User: The target is a type II secretion system protein GspE N-terminal domain-containing protein from Planctomycetota.

Target sequence: MAVRLGEAMVQLGLLSEEQVETILEEQRRDHRPFGDLAERLFGVDPAAVDRAWAEQYASIAHSVDPRQERYDREALQLVSARQAWQFRVLPIRRDGGEIMVATTKRDLPRALRFAMRRFALPVYFVIAEAEALGEALEDRFPFAGMSAEDLRSEAA

Starting binder sequence: MSAKQKLFEELKKFFKKHPEAFDDFNDELEKQGLDDEADIAVIMAMGKVNEDLPISDEQIVNVLKKMKEFLKREGIPMPPELEEAIKKFEEAS

In silico complex, binder last:
Amino acid sequence: MAVRLGEAMVQLGLLSEEQVETILEEQRRDHRPFGDLAERLFGVDPAAVDRAWAEQYASIAHSVDPRQERYDREALQLVSARQAWQFRVLPIRRDGGEIMVATTKRDLPRALRFAMRRFALPVYFVIAEAEALGEALEDRFPFAGMSAEDLRSEAA
Amino acid sequence: MSAKQKLFEELKKFFKKHPEAFDDFNDELEKQGLDDEADIAVIMAMGKVNEDLPISDEQIVNVLKKMKEFLKREGIPMPPELEEAIKKFEEAS
């Protein structure tokens, strides 16, 4: 079972289980970003989800090959092509009421802060290899001549 | 190398050093409804010119103006190499 964002928030020490449940219930009702709700309801500083926290999340997150996944149109509509490439985020499908979003281990800190600030729907992250993510992004979110080569050169 | 290509290369170097500043700048453009400018900023920060894209020099100059205002407001100094690249591009455009 893939680690949910709320589970990571509890396991890595930013929110209680009760606080996460409250945020997710509110998010389903109001379609506000998780980070906005955490700040408004519980005073969680957006900066608390920093690089080190995100690296811990990456260490417990599941891995996928996005080239082998099934995609939902609803999930793909979560971001624009610019956002997909800018933040290295690839929404794949809805799973258990949340949208599974792929990124790389290297990019998770930036991707996570983007999601916390901007995603109105519940999401969780999975880790993909850079080449696989780039190929899937090129296929699903063509943008401005971006290619898998761009991600491959960054990983090297 | 063209003035435009040099500009894009210096922008990539700068924003690789300041990725959160770039994200904040782009977010500000989006909040103002300036989606075209946000797209152009991301393209410029990629560091390579793609002549097939329908992006005018005037649009690039406009994004640079907004970027300069943002950096000044945030107190982020622009390195001399980037300043020179901007100046040369604007003179050539």
């Amino acid at each position: 079972m893939a680690v949910r964002l709320g589970e990571a928030m509890v396991q890595l020490g930013l929110l209680s289980e009760e606080q996460v449940e409250t945020i997710l219930e509110e998010q389903r009702r109001d379609h506000r970003p998780f980070g906005d709700l955490a700040e408004r309801l519980f005073g969680v500083d957006p900066a608390a989800v920093d690089r080190a926290w995100a690296e811990q999340y990456a260490s417990i997150a599941h891995s996928v090959d996005p080239r082998q996944e099934r995609y939902d149109r609803e999930a793909l509509q979560l971001v624009s092509a610019r956002q997909a490439w800018q933040f290295r985020v690839l929404p794949i499908r809805r799973d258990g009421g949340e949208i599974m979003v792929a990124t790389t281990k290297r990019d998770l800190p930036r991707a996570l802060r983007f999601a916390m600030r901007r995603f109105a729907l519940p999401v969780y992250f999975v880790i993909a290899e850079a080449e696989a993510l780039g190929e899937a992004l090129e296929d699903r979110f063509p943008f401005a001549g971006m290619s898998a080569e761009d991600l491959r050169s960054e990983a090297a | 190398m063209s003035a435009k290509q040099k500009l894009f290369e210096e922008l990539k170097k700068f924003f690789k050093k300041h990725p959160e500043a770039f994200d904040d700048f782009n977010d500000e453009l989006e909040k103002q409804g300036l989606d075209d400018e946000a797209d152009i900023a991301v393209i410029m920060a990629m560091g390579k010119v793609n002549e097939d894209l329908p992006i005018s020099d005037e649009q690039i100059v406009n994004v640079l103006k907004k970027m300069k205002e943002f950096l000044k407001r945030e107190g982020i100094p622009m390195p001399p190499e980037l300043e020179e690249a901007i100046k040369k591009f604007e003179e050539a455009s």

Expert: Every structure and binding outcome here is computed, and none is measured.

User: What is the expected effect of N26S/D27E on binding?

Expert: It is expected to enhance binding. Both replacements sit in the binder's helix 2. N26 only grazes the target's R82 and Q86, whereas S26 hydrogen-bonds to Q86. D27 forms salt bridges with the target's R117 and R118; the longer E27 keeps the first and lies against R118. The binder's E30 also gains a hydrogen bond to the target's Q83. Either replacement could be responsible, and both enter the running best.

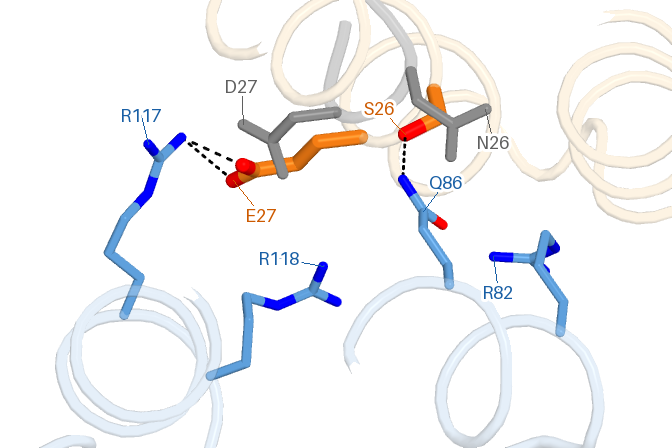
N26S/D27E beside the target's R82, Q86, R117 and R118, with old side chains gray, new ones orange and target residues blue. In every panel, a dashed line is a polar contact in that particular model; only those that persist from model to model count as bonds in the text.

User: Tighter or looser binding after D39L?

Expert: Looser, by prediction. In the binder's helix 3, D39 touches the target's R82 and F143 and forms a salt bridge with R82. Leucine keeps only the F143 contact, and the binder's D35 loses its own bridge to R82. An acid probably suits this spot because it can pair with the arginine. D39 stays.

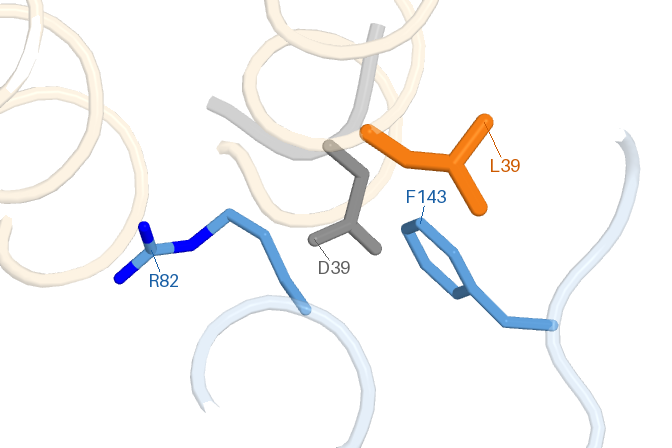
D39L with the target's R82 and F143.

User: Evaluate the effect of F22N on affinity for the target.

Expert: There is no discernible effect on predicted affinity. In the running best, F22 of helix 2 only brushes the target's Q86 and R110, and asparagine just skims Q86. The ring seems to contribute little to the interface, and the replacement is not kept.

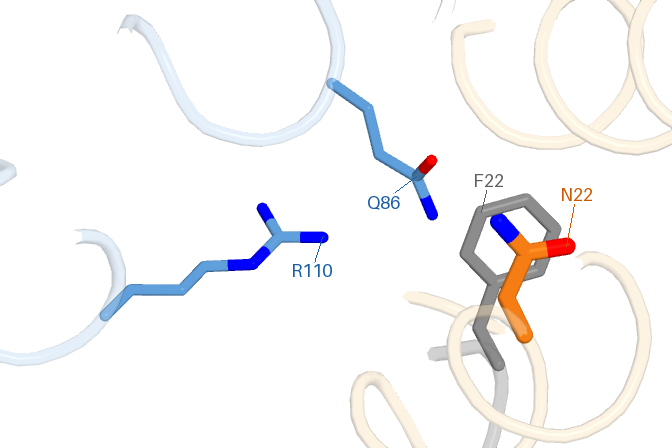
F22N with the target's Q86 and R110.

User: What is the expected binding outcome of E30L?

Expert: Probably much diminished binding. From helix 2, the binder's E30 forms salt bridges with the target's R82 and R118 and a hydrogen bond with Q83. Leucine rests against R82 but can make none of these polar links. Removing a negative charge from between two arginines is the likely cost, so E30 remains.

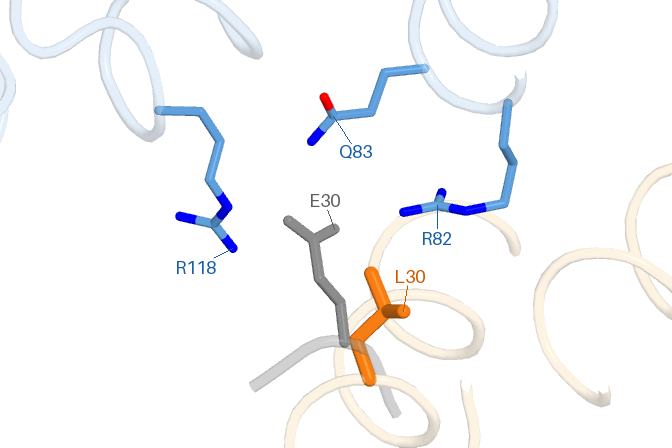
E30L with the target's R82, Q83 and R118.

User: Say whether V42F raises binding.

Expert: It does, in the prediction. V42, in the binder's helix 3, contacts the target's R82, Q86 and F143. Phenylalanine keeps all three and also reaches W85 and M146. The larger ring appears to fill an aromatic, largely nonpolar patch that valine covers only in part. V42F joins N26S/D27E in the running best.

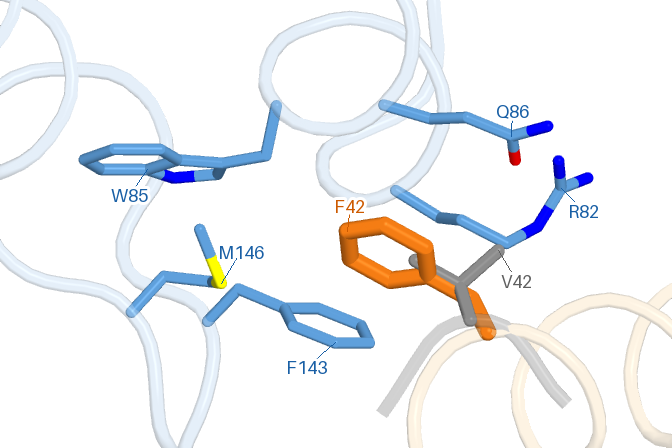
V42F with the target's R82, W85, Q86, F143 and M146.

User: Does F42D improve recognition of the target?

Expert: No, predicted recognition worsens sharply. The ring's contacts with the target's R82, W85, Q86, F143 and M146 have no counterpart to describe, because the variant cannot be placed on the target with confidence. Aspartate is short and costly to strip of water, so it plausibly fits this patch badly even with R82 nearby. F42 stays.

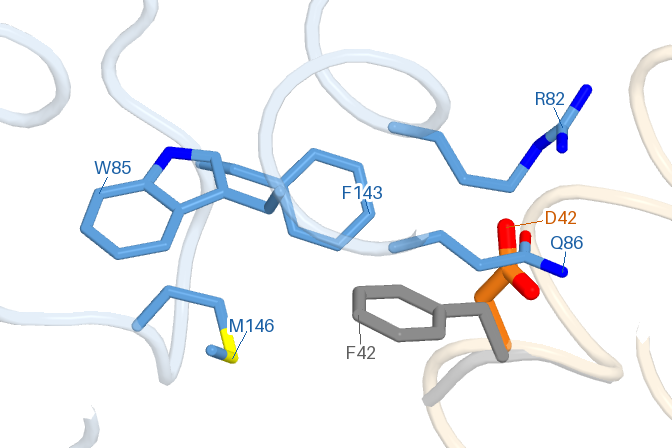
F42D laid onto the earlier design's pose, with the target's R82, W85, Q86, F143 and M146.

User: What effect on binding is expected from D23S?

Expert: Essentially none is expected. In helix 2, D23 hydrogen-bonds to the target's Q86, forms a salt bridge with R110 and touches F87. Serine retains only the F87 contact, which suggests that the two polar links are dispensable here. The running best keeps D23.

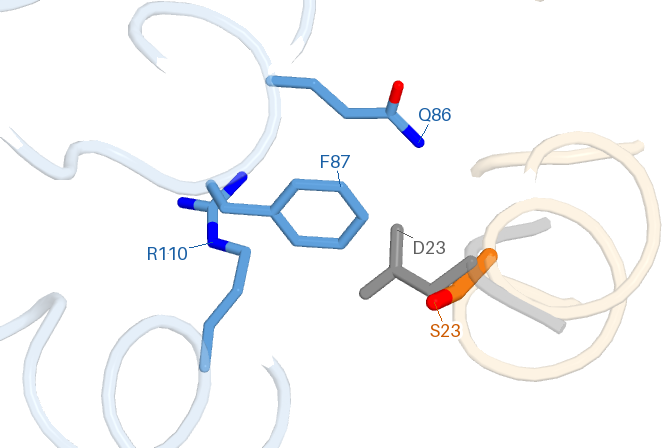
D23S with the target's Q86, F87 and R110.

User: Is binding tighter or looser after E30L/K48R?

Expert: It is modelled as looser. L30 leans on the target's R118 but gives up the salt bridges to R82 and R118 and the hydrogen bond to Q83. In a binder loop, R48 keeps the lysine's hydrogen bond to the backbone of the target's G145 but loses its salt bridge to D150. Since E30L alone is already predicted to be harmful, it is the likelier cause. The pair is dropped.

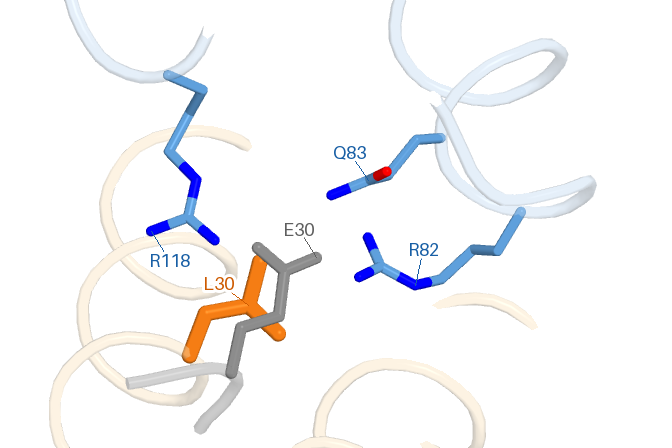
E30L with the target's R82, Q83 and R118.

User: How does A38W affect affinity?

Expert: Predicted affinity decreases. A38, in helix 3, touches only the target's R82, while tryptophan also reaches Q83 and Q86 and hydrogen-bonds to Q86. Elsewhere, the binder's D24 loses a salt bridge to the target's R117 as E30 gains one, and E27 and E30 lose some packing against the arginines. The bulky ring may disturb helix 2's fit, offsetting its own added contacts. A38 stays.

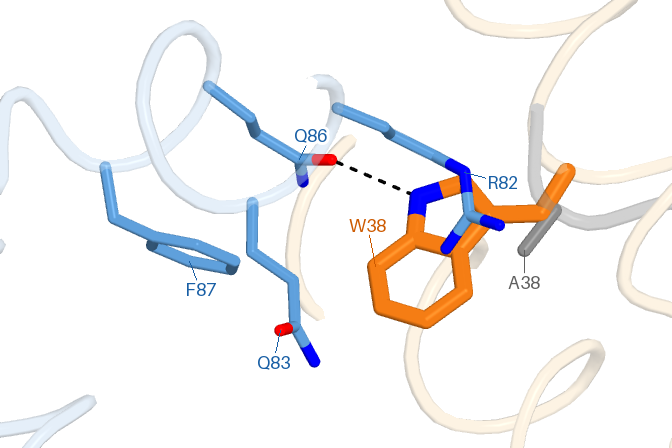
A38W with the target's R82, Q83, Q86 and F87.

User: What is the likely binding outcome of E20Q/D23Q?

Expert: Diminished binding is predicted. In helix 2, Q20 settles against the target's R113, which E20 hardly reaches. Q23 keeps the F87 contact but loses the links to the target's Q86 and R110, and the binder's K48 lets go of G145 and D150. D23S sheds the same Q86 and R110 links harmlessly, so their loss alone is a poor explanation. Removing two acids from an arginine-rich site may matter, but neither replacement can be singled out, and neither is kept.

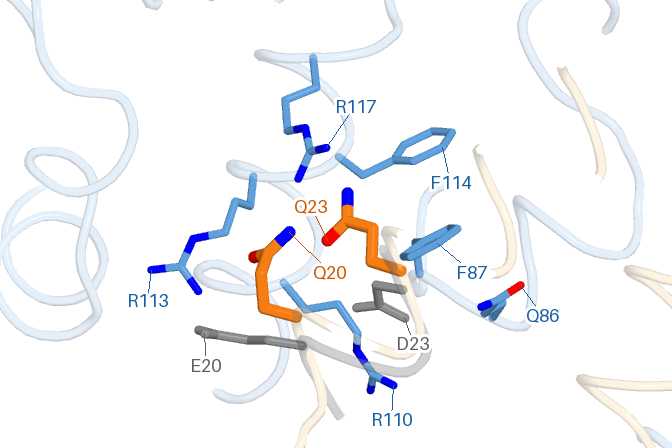
E20Q/D23Q with the target's Q86, F87, R110, R113, F114 and R117.

User: Say whether E20N/E27L raises binding.

Expert: It doesn't; predicted binding is flat. N20 hydrogen-bonds to the target's R51 and R113, where E20 makes almost no contact. L27 loses the salt bridge to the target's R117, but still lies against R117 and R118 and adds F87 and F114. These new contacts may compensate for the lost charge pair. The running best is unchanged.

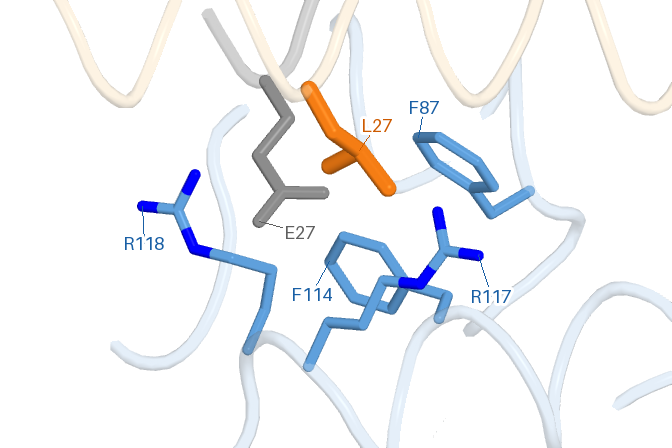
E27L with the target's F87, F114, R117 and R118.

User: Does E30I confer improved recognition of the target?

Expert: No, modelled recognition becomes far worse. Isoleucine scarcely meets the target's R82 and R118, and both of E30's salt bridges vanish along with its hydrogen bond to Q83. The binder's E27 picks up a bridge to R118, evidently without making up the loss. As with leucine, a hydrocarbon side chain seems unable to stand in for the acid. E30 stays.

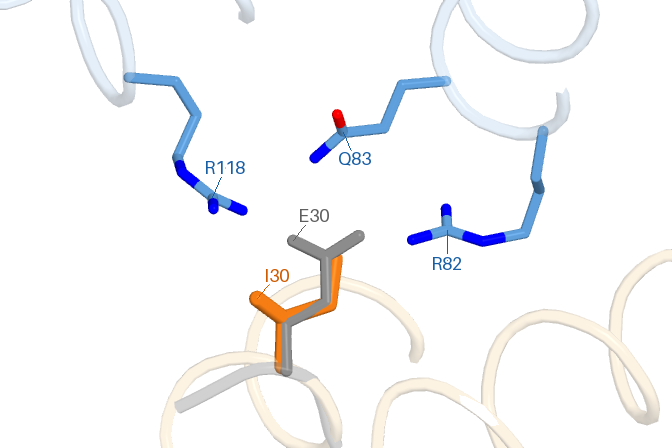
E30I with the target's R82, Q83 and R118.

User: What is the expected effect of S26N?

Expert: Binding is expected to stay about the same. Restoring the starting residue trades serine's hydrogen bond to the target's Q86 for a hydrogen bond and packing with R82. Either small polar residue seems adequate. This hints that D27E matters more in the first step, though the binder now also carries F42. S26 is retained.

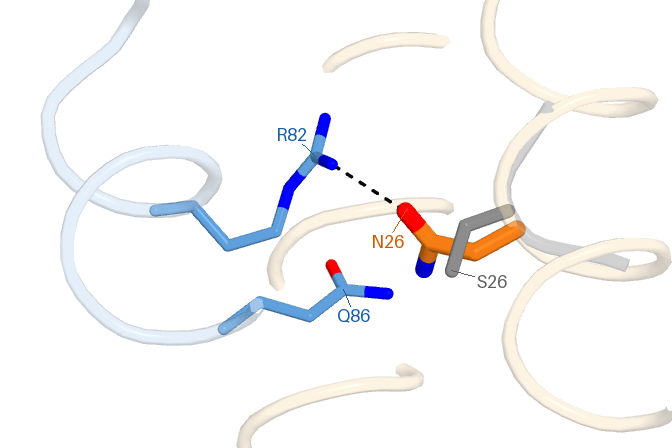
S26N with the target's R82 and Q86.

User: Tighter or looser after F22W/E30D?

Expert: Neither, really, according to the prediction. F22 now rests against the target's Q86, while W22 only grazes Q86 and R110. The shorter D30 loses packing against the target's R82 and R118, yet preserves both salt bridges and the Q83 hydrogen bond. Set beside leucine and isoleucine, this suggests that charge matters more than length at binder position 30. The pair is not carried forward.

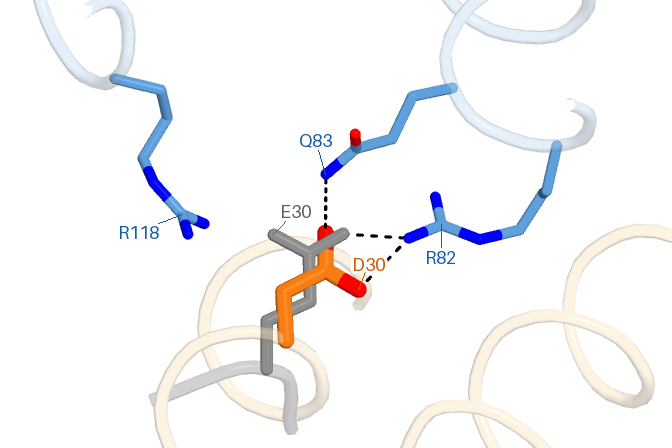
E30D with the target's R82, Q83 and R118.

User: Evaluate the effect of K48R alone on affinity.

Expert: Predicted affinity increases. The loop arginine keeps the hydrogen bond to the backbone of the target's G145 and loses the salt bridge to D150, while the binder's M46 gains contact with the target's F143. That extra packing may help, but the contacts do not clearly explain the gain. The result also points to E30L as the liability in E30L/K48R. K48R enters the running best.

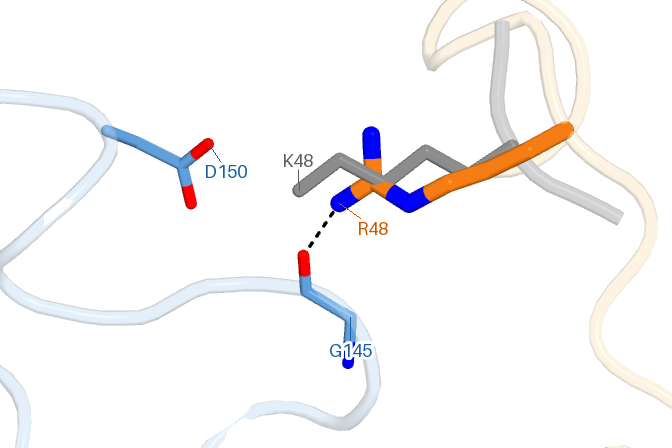
K48R with the target's G145 and D150.

User: Which design is best overall?

Expert: The one carrying N26S/D27E/V42F/K48R. It is predicted to bind far better than the starting design, with a confidently modelled interface.

Final sequence: MSAKQKLFEELKKFFKKHPEAFDDFSEELEKQGLDDEADIAFIMAMGRVNEDLPISDEQIVNVLKKMKEFLKREGIPMPPELEEAIKKFEEAS

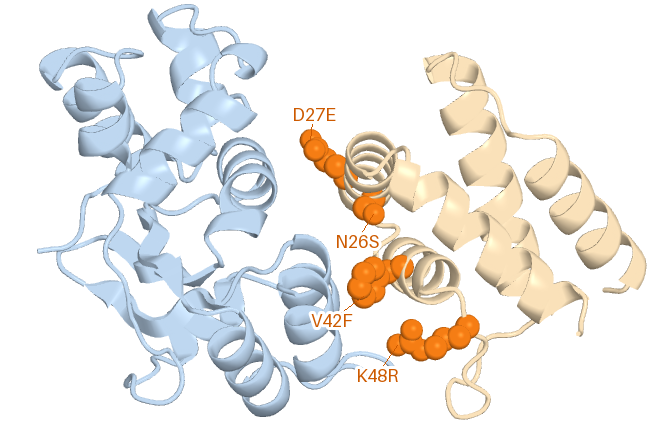
The final complex, with the target pale blue, the binder pale orange and the side chains that differ from the start as orange spheres.

User: What does this target want from a binder?

Expert: The predictions favor acids facing its arginines and an aromatic ring on its nonpolar patch. Binder position 30 needs a carboxylate, glutamate or apparently aspartate, to link the target's R82, R118 and Q83, and position 39 does better with aspartate than leucine beside R82. Position 42 favors phenylalanine against the target's W85, F143 and M146, with the binder's I43 and M46 packing nearby. At position 48, arginine is preferred to lysine next to the target's G145.

Binder positions 22, 23 and 26 tolerate some change. Position 27 works with glutamate against the target's R117 and R118, though leucine is tolerated alongside E20N. The predictions argue against nonpolar side chains at 30 or 39, aspartate at 42, tryptophan at 38, and glutamine at 20 and 23 together.